User: The target is a histidine phosphatase family protein from Alphaproteobacteria.

Target sequence: MLRLMLLRHAKSSWTDPGRDDHDRPLTPRGQKSAPLIGRFMRNQKLVPELVLCSPARRARETWKLASAELRSAPRLLLEDALYDFGNGGRILDTVRAKADTAKSVMVVGHNPSIERLAQRLIGKGDAKLRKRLANKYPTGALAVISFDADDWDDIEDGKGTLDFFARPRDLKK

Starting minibinder: QSKVIVIKIKIGNKNYTIFISRYKDIITIKIQDENGKKTPFYINIVDKEKGEFEIVQVSPDSD

Co-folded model of the target and the binder:
Amino acid sequence: MLRLMLLRHAKSSWTDPGRDDHDRPLTPRGQKSAPLIGRFMRNQKLVPELVLCSPARRARETWKLASAELRSAPRLLLEDALYDFGNGGRILDTVRAKADTAKSVMVVGHNPSIERLAQRLIGKGDAKLRKRLANKYPTGALAVISFDADDWDDIEDGKGTLDFFARPRDLKK
Amino acid sequence: QSKVIVIKIKIGNKNYTIFISRYKDIITIKIQDENGKKTPFYINIVDKEKGEFEIVQVSPDSD
Repeated sequence: MLRLMLLRHAKSSWTDPGRDDHDRPLTPRGQKSAPLIGRFMRNQKLVPELVLCSPARRARETWKLASAELRSAPRLLLEDALYDFGNGGRILDTVRAKADTAKSVMVVGHNPSIERLAQRLIGKGDAKLRKRLANKYPTGALAVISFDADDWDDIEDGKGTLDFFARPRDLKK
Repeated sequence: QSKVIVIKIKIGNKNYTIFISRYKDIITIKIQDENGKKTPFYINIVDKEKGEFEIVQVSPDSD
């Protein structure tokens, strides 16, 4: 059983046009939503063995705030390949290359690549959650996908079970 | 680098500002209209050997 967790970075600021895209910070709203996802992960016991994070400031800040809510610090690697806006193939390649013996891996990344990879891999799970994900993958949202496989090289498109799809708006309480 | 190239253009009676930056193989283009509305694009390199790329537009307001 392998678990892939796909976290789209929290809401980030577009108000400083002279700032390099790589250096865009979270908005105050994004700063508030990231801890909500972290608390969800703690409460559901969804702490990954390994986190692969985009080097973009908004992704790093998202994980810093979310992980502060966890009782343990997962291993964290910053991966340039996750600063990616393609079809999700680079994300999957990075997971396969870096997971080693980890059975649960989180990726902190960007759309459209995060949502495209989720859509590519999911073929099972609660119909309501799958429809919600297919409709929109908002900033700060977390998909948790499980595979009946022992090696990351063996996971297949459409064979993933969507176990959770958590959105910050659903966690504001 | 951390430099952002700024280009100001006028199309008809409307003014636009284009911001261009790069990180590794990703080029970011932001087009800002007179009202401050921003339309961001990413240029992903698909194949360096063949010089192939794709243009990806992202919505800044999904939540």

All structures and binding outcomes here are computed predictions, not measurements.

Rank the binder variant Y23I+E54K against the starting design, our first reference: which binds more strongly?

Reply: The reference is predicted to bind more strongly. Its Tyr23, on strand 2, rests against target His22, Pro55 and Tyr83 and hydrogen-bonds to Asp80, while binder Glu54 is peripheral. The variant cannot be placed reliably. Losing tyrosine's ring and hydroxyl is a plausible cause, though neither mutation is isolated.

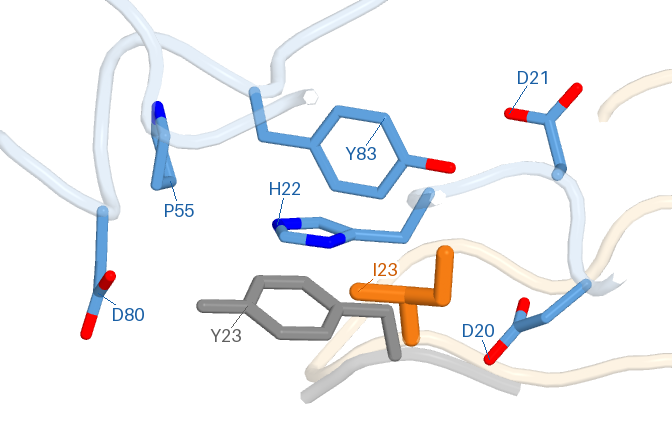
Y23I overlaid on the reference pose near target His22, Pro55, Asp80 and Tyr83, with the old side chain gray, the new orange and the target blue. Only one of the repeated predictions is pictured each time, with dashes for its possible hydrogen bonds; the text goes by what most predictions agree on, which may be fewer bonds.

User: Is Q32R+D63L neutral for binding?

Reply: No, it's predicted to be detrimental, and the pose becomes uncertain. Binder Gln32 only grazes target Pro17, but the C-terminal Asp63 forms a salt bridge with target Arg29, which leucine cannot make.

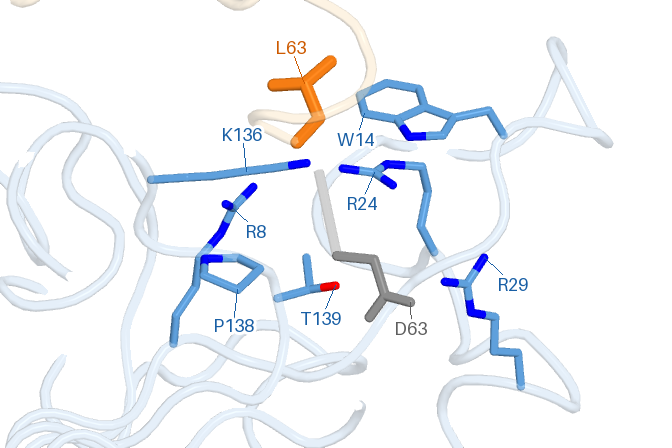
D63L overlaid on the reference pose near target Arg8, Arg24 and Arg29.

User: Does K30V+D63Y improve recognition of the target?

Reply: No, predicted recognition is unaffected. On strand 3, Val30 keeps lysine's contact with target Trp14 but loses its hydrogen bond to the Arg19 backbone. Tyr63 trades the salt bridge for contact with target Lys11, perhaps compensating. The reference stays.

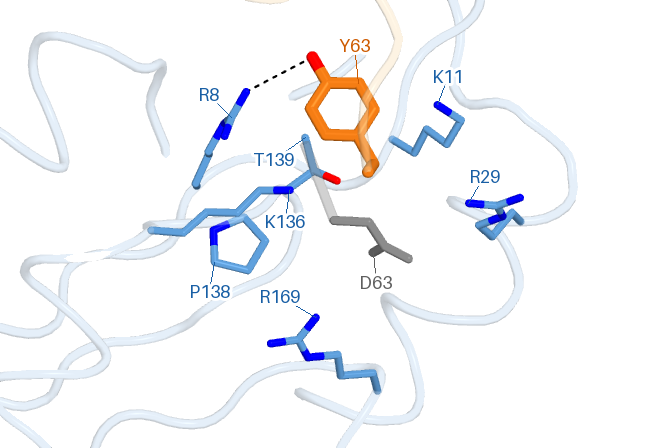
D63Y with target Lys11 and Arg29.

User: Is S21K+P60W a gain-of-binding variant?

Reply: No, it's expected to lose binding. Binder Ser21 hydrogen-bonds to target Asp20, and the loop residue Pro60 lies against target Trp14. Larger side chains may not fit there, but without a dependable pose that remains an inference.

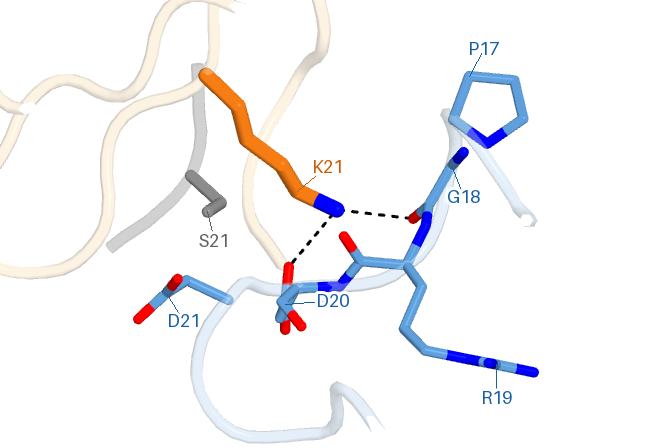
S21K with target Asp20 and Asp21.

User: Does S2V+I26M improve binding, or is it a liability?

Reply: It's a predicted liability, with no clear placement. Binder Ser2 hardly reaches the target, whereas Ile26, on strand 3, sits against target Tyr83 and Phe85. Flexible methionine may suit those rings less well than branched isoleucine.

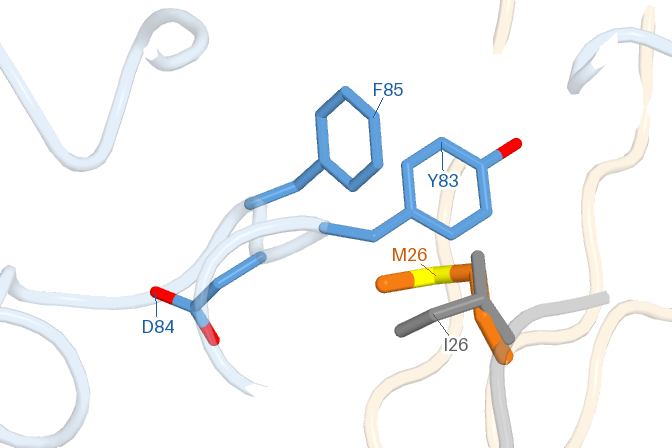
I26M with target Tyr83 and Phe85.

User: Which binds more strongly, I26M+Y42M or the reference?

Reply: The reference, according to the prediction. Its Tyr42, on strand 4, hydrogen-bonds to target Asp21, Arg24 and Arg58 and touches Phe85. Methionine cannot reproduce that network, although the variant's pose is unresolved and I26M may share the blame.

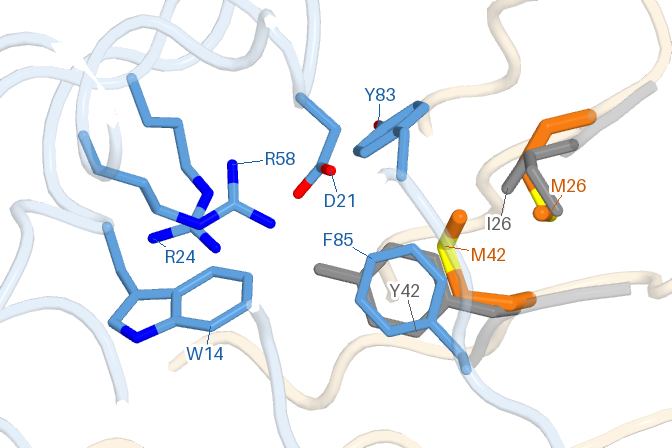
I26M+Y42M with target Asp21, Arg24, Arg58, Tyr83 and Phe85.

User: Is T28S+D61E a neutral change?

Reply: No, it's predicted to be highly beneficial, and becomes the reference. Ser28, on strand 3, touches target Asp21 as threonine does. The loop residue Glu61 gains a hydrogen bond from its backbone to target Lys11. Elsewhere, binder Lys24, Lys30 and Val58 add contacts with target Asp80, Pro17 and Trp14, respectively, suggesting that the whole binder settles more closely.

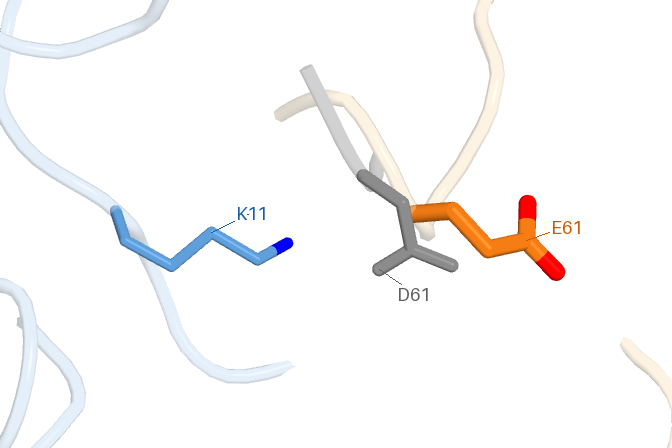
D61E with target Lys11.

User: Does I45P+E61D confer better recognition?

Reply: No, modelled recognition is about the same, so the reference stays. Either residue at binder position 45 only skims target Arg90. Restoring Asp61 loses the bond to target Lys11 at no evident cost, hinting that Ser28 matters more to the preceding gain.

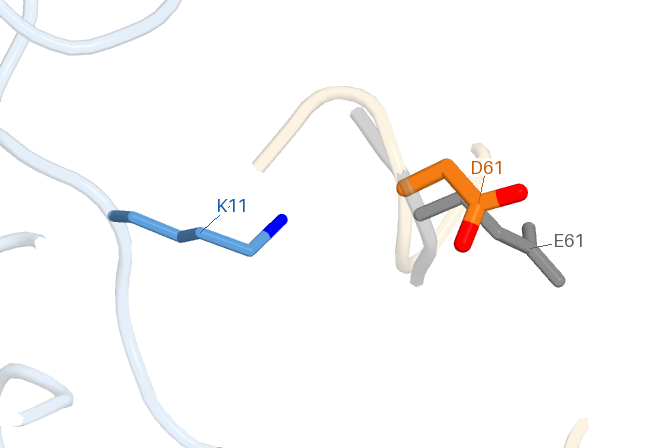
E61D with target Lys11.

User: Should I26L+S28T count as a gain of binding?

Reply: No, predicted binding falls sharply, and no reliable pose emerges. Leucine changes the shape offered to target Tyr83 and Phe85, while threonine restores a methyl group beside target Asp21. Either could disturb a close fit.

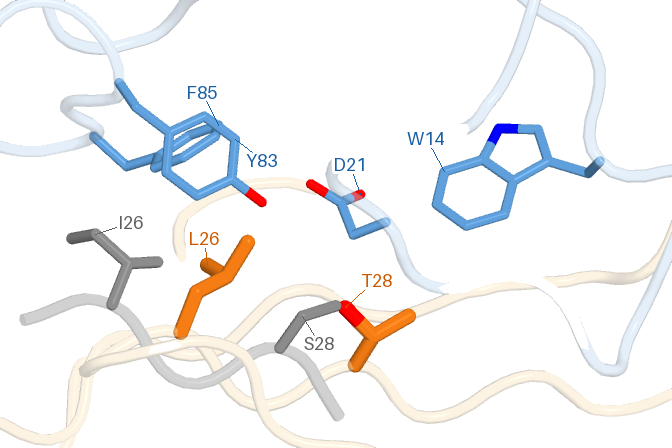
I26L+S28T with target Asp21, Tyr83 and Phe85.

User: Is I45P+S62D an improvement or a liability?

Reply: It improves predicted binding, and both mutations carry forward. In the binder's tail, Asp62 keeps its backbone hydrogen bond to target Arg8 and adds a salt bridge with Lys136. Binder Pro45 remains marginal to the interface, so the new charge pair is the likelier explanation.

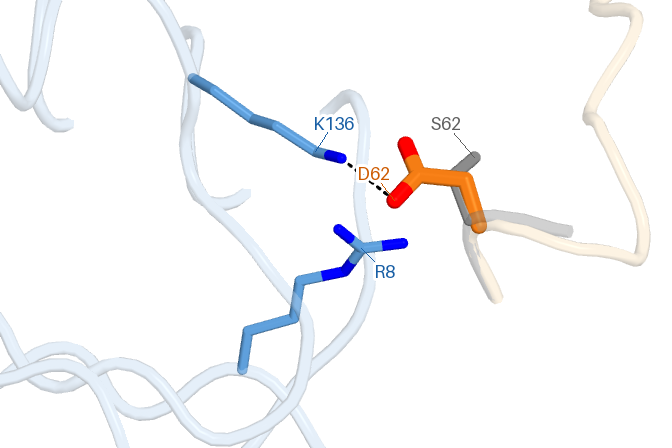
S62D with target Arg8 and Lys136.

User: How does F19L+D63Y rank against the reference?

Reply: The reference is predicted to bind far more strongly. Its Asp63 now forms salt bridges with target Arg8 and Arg24 and hydrogen bonds with Ser12. Tyrosine loses these, merely leaning on target Trp14 and Arg24. That richer network may explain why D63Y is tolerated earlier but apparently not here. However, binder Leu19 also loses phenylalanine's contact with target Gly18.

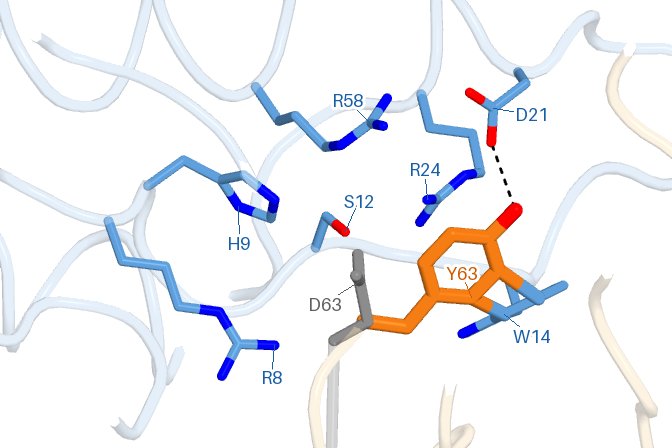
D63Y with target Arg8, Ser12, Trp14 and Arg24.

User: Is K38L neutral as far as binding goes?

Reply: No, it's computed to be beneficial, and becomes the reference. On strand 4, Lys38 contacts target Pro17, whereas leucine lies against both Pro17 and Trp14. A nonpolar side chain probably suits these rings better than a charged one.

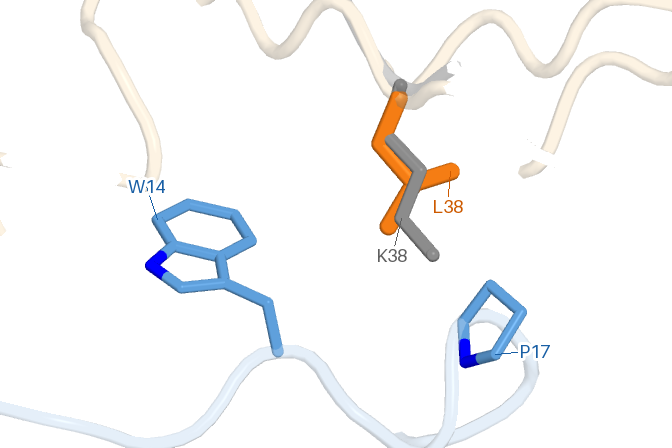
K38L with target Trp14 and Pro17.

User: Does F19Y improve recognition?

Reply: No, predicted recognition is unchanged, and the reference keeps Phe19. Either ring on strand 2 covers target Pro17 and Gly18, and the hydroxyl finds no new partner.

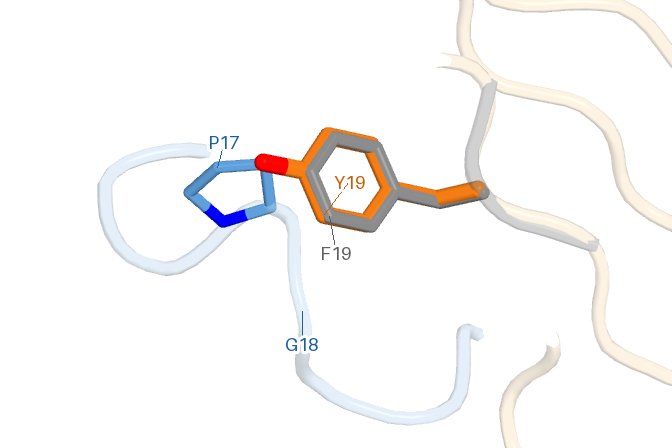
F19Y with target Pro17 and Gly18.

User: Does L38M+D63T gain binding?

Reply: No, a large loss is predicted. Met38 keeps contact with target Pro17 but not Trp14. Thr63 retains a backbone hydrogen bond to target Ser12 but forfeits aspartate's salt bridges, which now reach Arg58 as well as Arg8 and Arg24. Both mutations may contribute.

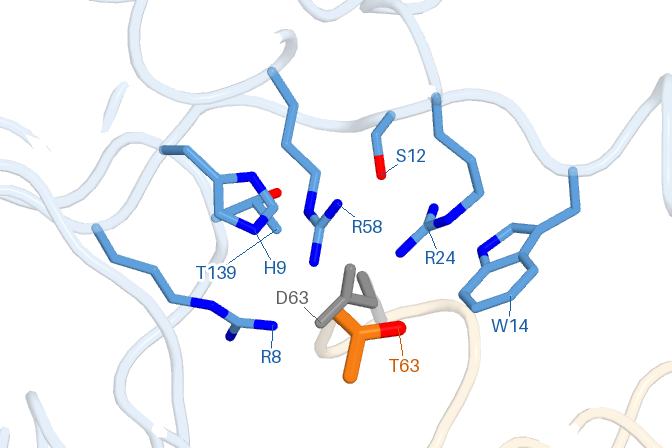
D63T with target Arg8, Ser12, Arg24 and Arg58.

User: Does I26H+D63Y help binding, or is it a liability?

Reply: It's a severe liability in the prediction. His26 still meets target Tyr83 and Phe85, even adding a hydrogen bond to the Tyr83 backbone. Binder Tyr63, however, leaves the arginine cluster and makes only glancing contacts, so the missing carboxylate is the stronger suspect.

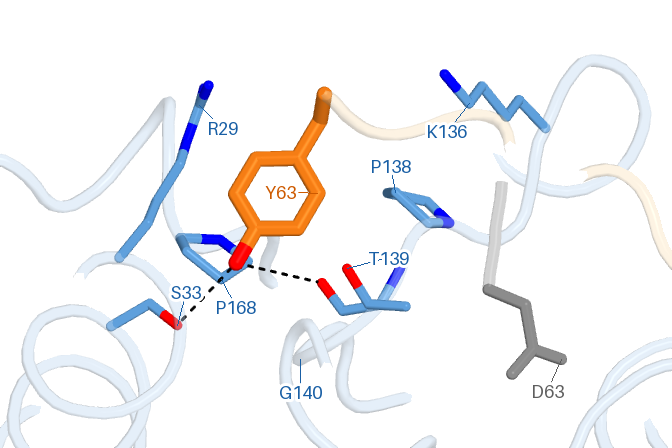
D63Y, with the reference overlaid on the variant's pose, near target Arg29, Lys136, Pro138 and Thr139.

User: Rank K3V against the reference: which is stronger?

Reply: Neither; they look equivalent in the prediction, and the reference stays. Lysine and valine at this loop position both scarcely reach target Asp20.

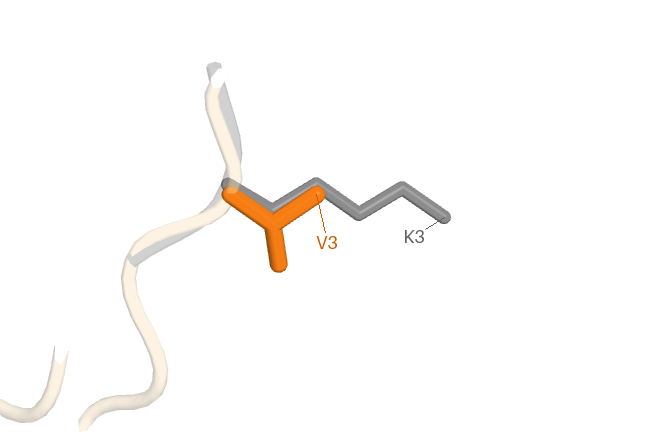
K3V, with no target residue close enough to draw.

User: Which design is best overall, and what does this target want from a binder?

Reply: The best carries T28S+K38L+I45P+D61E+S62D. It has a confidently modelled interface and is predicted to bind far better than the start.

Its sequence: QSKVIVIKIKIGNKNYTIFISRYKDIISIKIQDENGKLTPFYINPVDKEKGEFEIVQVSPEDD

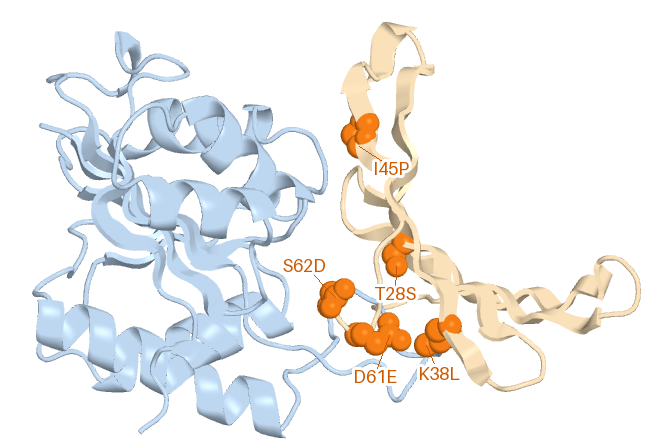
The final complex, with the target pale blue, the binder pale orange and side chains that differ from the start as orange spheres.

The predictions favor an acidic binder tail, with Asp63 among target Arg8, Arg24 and Arg58, and Asp62 beside target Lys136. They also favor nonpolar cover for target Trp14 and Pro17. Binder Leu38, the only individually isolated gain, touches both, supported by Pro40, Val58, Pro60 and either phenylalanine or tyrosine at position 19.

Along the binder's strands, the favored designs keep Tyr23 and Tyr42, which combine ring contacts with hydrogen bonds, and Ile26 against target Tyr83 and Phe85. Small serines at binder positions 21 and 28 face target Asp20 and Asp21.

The predictions argue against removing Asp63's charge once it engages the arginine cluster, swapping those tyrosines for aliphatic residues, reshaping Ile26, or adding bulk at positions 21, 28 or 60. These warnings come from paired mutations, so each position's share remains an inference.